Researcher: The site on this bacterial DUF985 domain-containing protein mixes prolines and aromatic rings with polar side chains and backbone groups. How can a minibinder cover the nonpolar surfaces while giving the polar ones partners in place of water?

The target is: MTNAQTIIAELRMQAHPEGGHYVETFRDNPSGGRGASSCIYYLLQAGERSHWHRIDAVEVWHYYAGAPLKLSLHHQERGWDVVLGPDVLSGQRPQSVVPVGGWQSAESLGDWTLVGCTVAPGFSFTGFEMAPPGWEPG

The starting binder is: NEYLDSLAQLAEFTGNARDDLEDHLRENRGDESGEVKGRADDYREAIAFGVKTYRRFAAMYLASQ

The two are predicted to dock like this:
């Protein structure tokens, strides 16, 4: 069985303030500015959450490996969930888009999930907001 | 407690970002390129976010006591 800690070590991932582990793999502007886009690997283990947060850019989640992941979204007074995963015939989707300023939260539905997150324009902590613990949209 | 867990995560993230900035500056001493400066600024932004959010959540936690 593949161990999440082995993946974290191999990819040199670090703890993310929203929960889980991440590493930036690409940015389309290597001079350190935001750029046109940025990409990370992101990993959530059982019992971890991506806590409610929002960013000032569009974000696309891509399923790569592990258990499916429940992505919870809230934007413009509408809430919905997507099961991110490879089994499209059972209603899973390998890809999901979070609109600019949309609230998002996530959890793995098994031992761990590895995803990619692409942000356009590129991610900056200046545009990142975490909701306080215990907060939920709506 | 969710606040204490969140504060610990923020402290760890901020500490890692500080270490990364220190390593980056040490490894690139004397390099004035935009790439080196831009990466240092990315680490500074991460640190600023971590400190600000930690202070905000800590204040909310103390107010809830």

Modeller: It starts with two helices against the target's strands and loops. All structures and binding effects here are computed predictions, with no experimental measurement behind them. Each trial mutates the best design so far and is compared with it.

Researcher: What does Phe57Glu do in the binder's second helix?

Modeller: It ranks higher and is kept. Phenylalanine lies against target Met130, Ala131, Pro132 and Pro133, while glutamate retains only Pro133. Binder Asn16 gains contact with target Gln14, and binder Phe49 loses target Met130. These changes don't readily explain the gain.

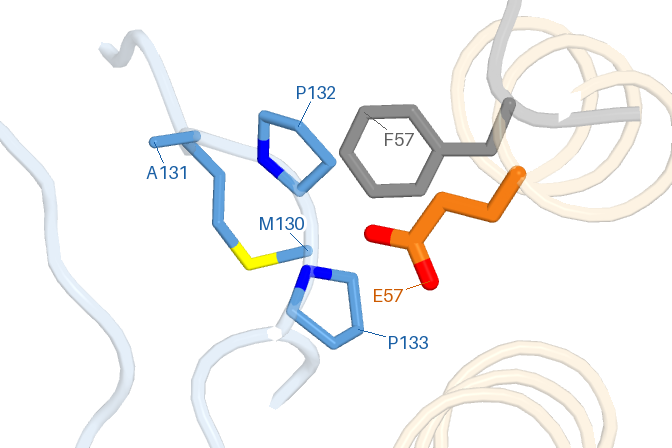
Phe57Glu, with the old side chain gray, the new one orange, and target Met130 through Pro133 blue. The close-ups each come from a single predicted structure, whose polar contacts are dashed; the text goes by what most predictions agree on, which may be fewer bonds.

Researcher: And Gln9Ser, in the first helix?

Modeller: The modelled interaction gets much weaker. Glutamine hydrogen-bonds to the backbone of target His16 and Gly20 and rests against Gly19. Serine makes no lasting contact, probably because it is too short.

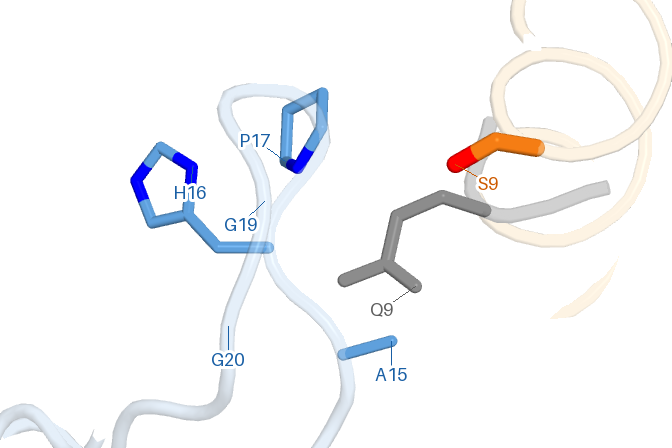
Gln9Ser beside target His16, Gly19 and Gly20.

Researcher: How does Asp20Phe fare, further along that helix?

Modeller: It ranks lower. Aspartate only grazes target Gln14. The ring packs against it, but binder Asn16 loses its own contact there, which may be a poor exchange.

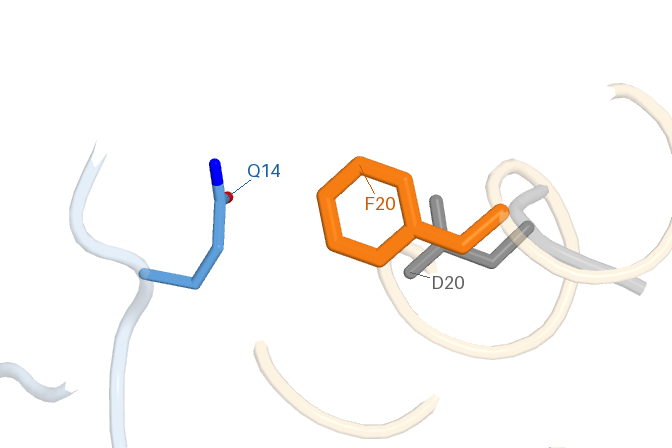
Asp20Phe beside target Gln14.

Researcher: What about Glu45Tyr with Phe49Arg, both in the second helix?

Modeller: The pair is predicted to be very harmful. Beforehand, binder Glu45 meets target Thr126, and binder Phe49 sits against target Pro17, Phe125 and Phe128. Afterwards, the binder cannot be placed reliably. Burying a charge in that nonpolar patch is a plausible cause, though neither mutation is tested alone.

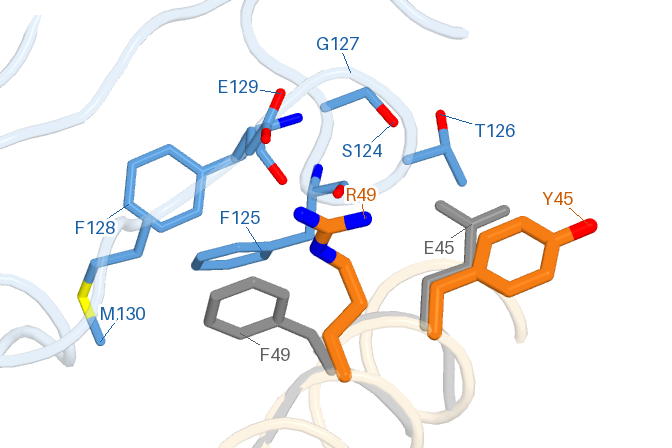
Glu45Tyr and Phe49Arg, laid onto the earlier pose, near target Phe125, Thr126 and Phe128.

Researcher: What happens with Glu22Arg in the first helix?

Modeller: It is predicted to be harmless, but brings no gain and isn't kept. Neither side chain steadily touches the target, which may be why reversing the charge matters so little.

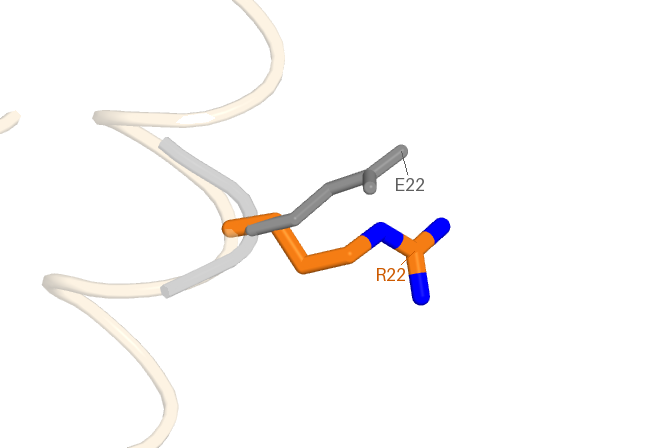
Glu22Arg, with no target residue close enough to draw.

Researcher: And Glu2Leu together with Asn16Val, in the same helix?

Modeller: They score far below the best design so far. Binder Glu2 hydrogen-bonds to the backbone of target Gly134, and binder Asn16 touches target Gln14, whereas the variant's placement is uncertain. Leucine's side chain cannot hydrogen-bond, but either mutation could be responsible.

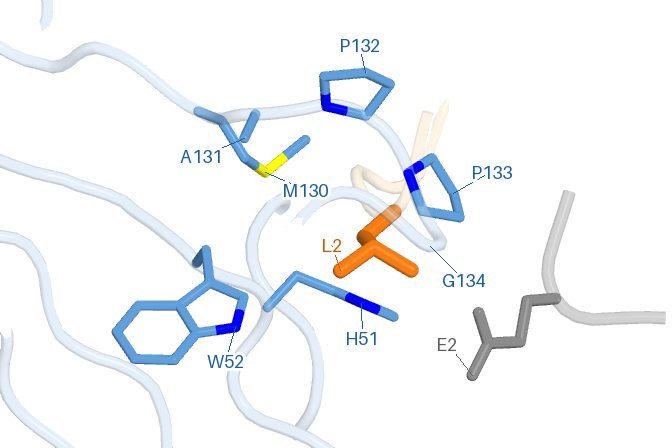
Glu2Leu, laid onto the earlier pose, near target Pro133 and Gly134.

Researcher: How about Met60Tyr, late in the second helix?

Modeller: The modelled interaction gets weaker. Both the flexible methionine and the bulkier tyrosine rest on target Pro132, so the contacts leave the loss unexplained.

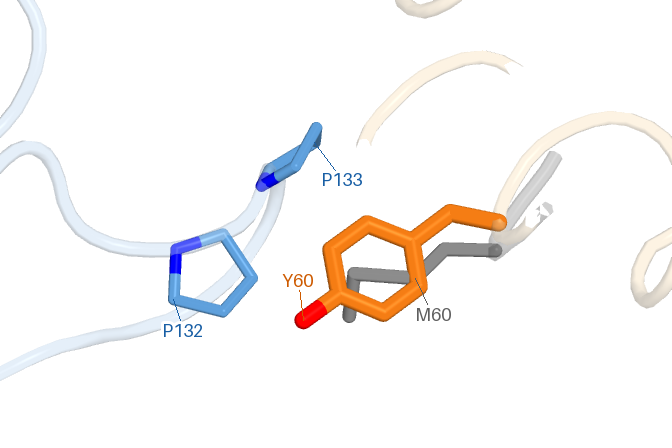
Met60Tyr beside target Pro132 and Pro133.

Researcher: What does Phe13Val do in the first helix?

Modeller: It ranks far lower. The ring reaches target Pro17, Tyr22 and Phe125, while valine meets Ala15, His16 and Pro17, missing both aromatics. Binder Gln9 also loses its bond to target Gly20, and binder Leu10 and Glu12 lose target Pro17 and Ala15, respectively. The large ring probably seats this whole stretch of helix.

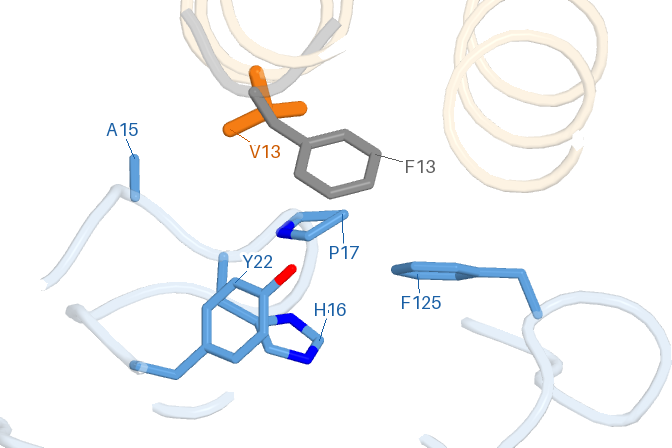
Phe13Val among target Ala15, His16, Pro17, Tyr22 and Phe125.

Researcher: And Leu10Lys, one turn earlier?

Modeller: That is predicted to be very harmful. Leucine lies against target Pro17, and with lysine no dependable binding arrangement emerges. A charged group may be costly beside the nonpolar proline ring.

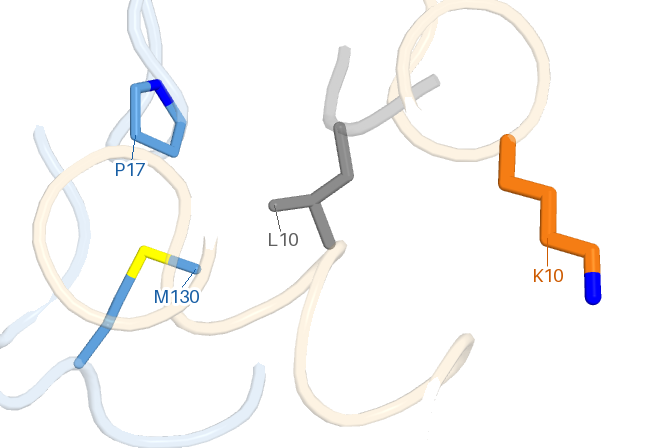
Leu10Lys, laid onto the earlier pose, near target Pro17 and Met130.

Researcher: What comes of Asp42Gln in the second helix?

Modeller: The modelled interaction gets stronger, so it is carried forward with Phe57Glu. Aspartate has no stable partner, while glutamine packs against target Arg27. Its extra length probably supplies the reach.

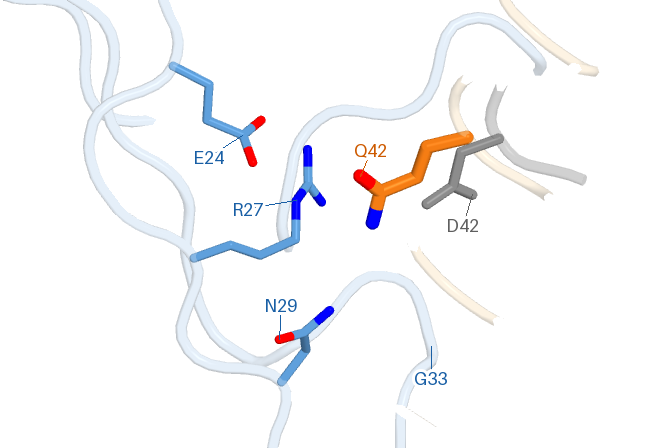
Asp42Gln near target Glu24, Arg27 and Gly33.

Researcher: And Lys37Arg, earlier in that helix?

Modeller: It ranks about level and isn't kept. Neither positive side chain holds a target contact. Binder Gln42 gains a hydrogen bond to the backbone of target Gly33, without evident benefit.

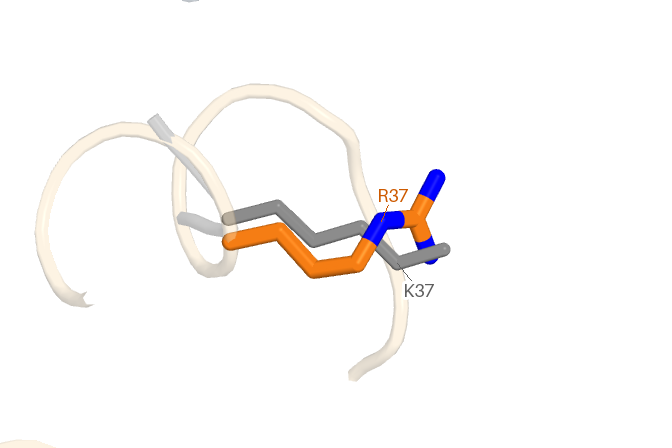
Lys37Arg, with no target residue near enough to show.

Researcher: What about Gln9Arg with Asp20Asn, in the first helix?

Modeller: The pair is predicted to be helpful, and both are kept. Binder Gln9 touches target Ala15 and Gly19 and bonds to the His16 and Gly20 backbone. Arginine instead hydrogen-bonds to target His51 and the Pro17 backbone. Binder Asn20 turns a marginal contact with target Gln14 into a hydrogen bond, while binder Leu10 loses target Pro17. The new bonds may explain the gain, but neither mutation can be credited alone.

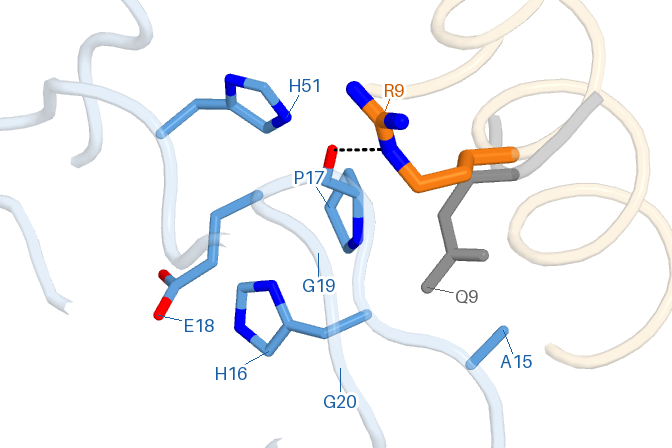
Gln9Arg beside target Ala15 through Gly20 and His51.

Researcher: What if that arginine then changes, as Arg9Gly?

Modeller: The design ranks lower. The bonds to target Pro17 and His51 vanish with nothing in their place, and binder Glu12 loses target Ala15. As with serine, reach seems to be lacking, and glycine may also loosen the helix.

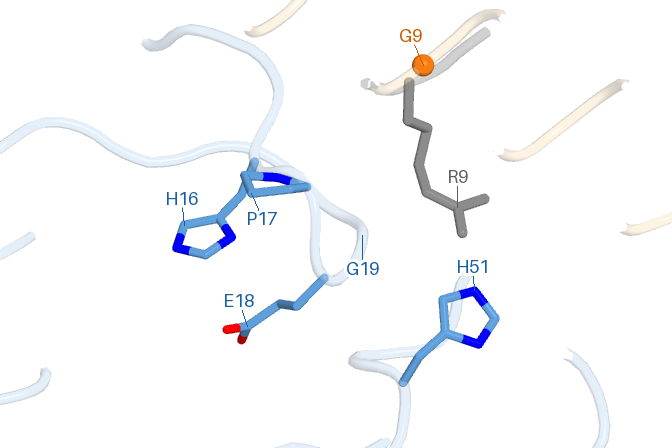
Arg9Gly near target Pro17 and His51.

Researcher: How does Arg56Met fare in the second helix?

Modeller: The modelled interaction is essentially unchanged, and arginine stays. Methionine gives up the hydrogen bond to the backbone of target Met130 and finds no steady partner. Binder Phe49 regains contact with that target residue, perhaps compensating.

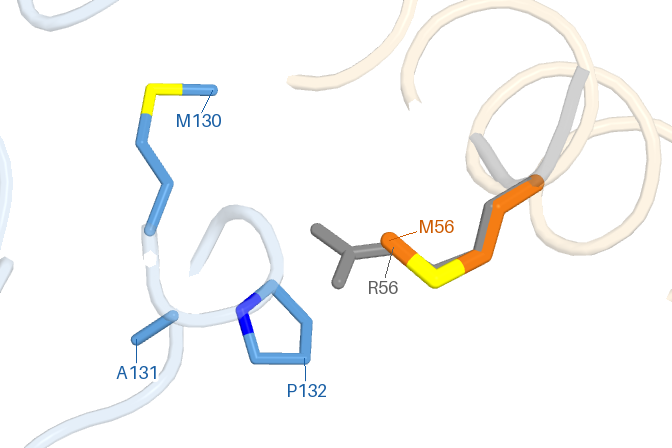
Arg56Met beside target Met130, Ala131 and Pro132.

Researcher: And Gln42His with Met60Leu, in the same helix?

Modeller: Together they are predicted to be harmless, though no better, and aren't kept. Binder Gln42 packs against and hydrogen-bonds to target Arg27, whereas histidine lies against target Phe123 and Phe125. Leucine preserves the contact with target Pro132, and binder Phe49 gains target Met130. The mutations' separate effects are unknown.

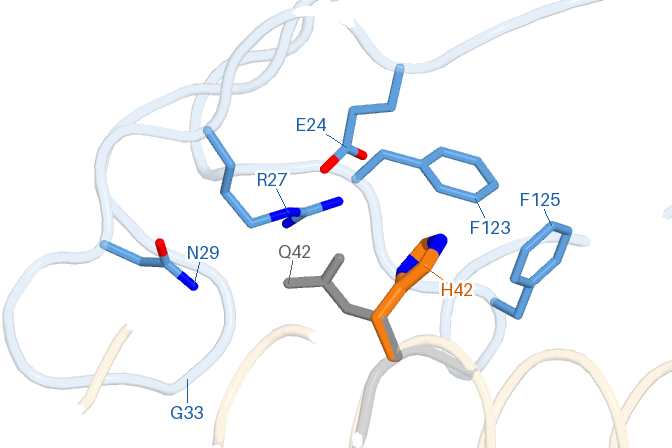
Gln42His near target Arg27, Phe123 and Phe125.

Researcher: What does Gly38Tyr do, also in the second helix?

Modeller: It scores about level with the best design so far and isn't adopted. Glycine only brushes target Asn29, Gly32 and Gly33, while tyrosine rests against Arg27, Gly33 and Arg34. Binder Glu35 gains target Asn29, and binder Gln42 trades its packing against target Arg27 for a hydrogen bond to target Glu24. The gains and losses may cancel.

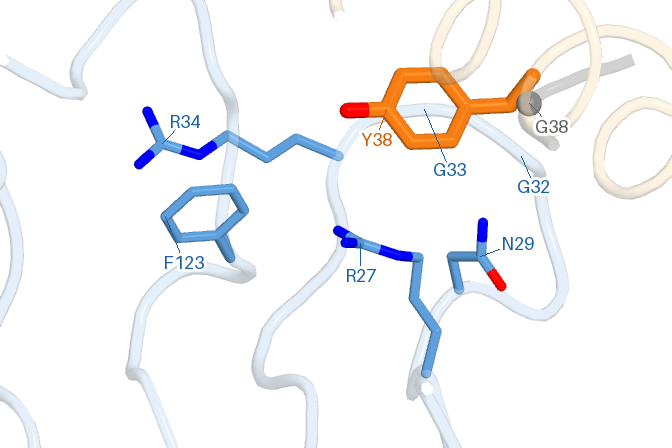
Gly38Tyr near target Arg27, Asn29, Gly33 and Arg34.

Researcher: Which design is best overall?

Modeller: The one carrying Gln9Arg, Asp20Asn, Asp42Gln and Phe57Glu. It ranks far higher than the start, and its interface is predicted with confidence.

Its sequence is: NEYLDSLARLAEFTGNARDNLEDHLRENRGDESGEVKGRADQYREAIAFGVKTYRREAAMYLASQ

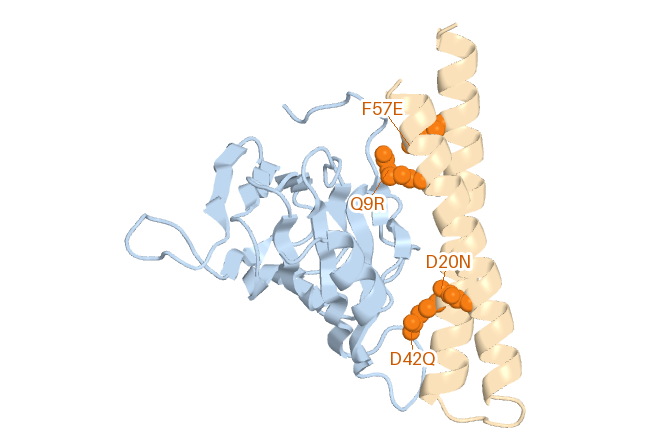
The whole final complex, with the target pale blue, the binder pale orange, and side chains that differ from the start as orange spheres.

Researcher: So what does this target want from a binder?

Modeller: The predictions favor a nonpolar centre, with binder Phe13 and Phe49 covering target Pro17 and the aromatics Tyr22, Phe125 and Phe128. The case for Phe13 is direct, while Phe49 changes only in a pair. Around that centre, they favor polar side chains that reach a partner: binder Arg9 for target His51 and the Pro17 backbone, together with binder Asn20 for target Gln14, and binder Gln42 for target Arg27. Beside target Pro132 and Pro133, they prefer glutamate to phenylalanine at binder position 57, and methionine to tyrosine at 60.

On the binder, they argue against small residues at 9 and 13, lysine at 10, phenylalanine at 20, and the pairs Glu45Tyr with Phe49Arg and Glu2Leu with Asn16Val. Positions 22, 37, 38 and 56 tolerate the mutations tried, and added contact alone does not guarantee stronger predicted binding.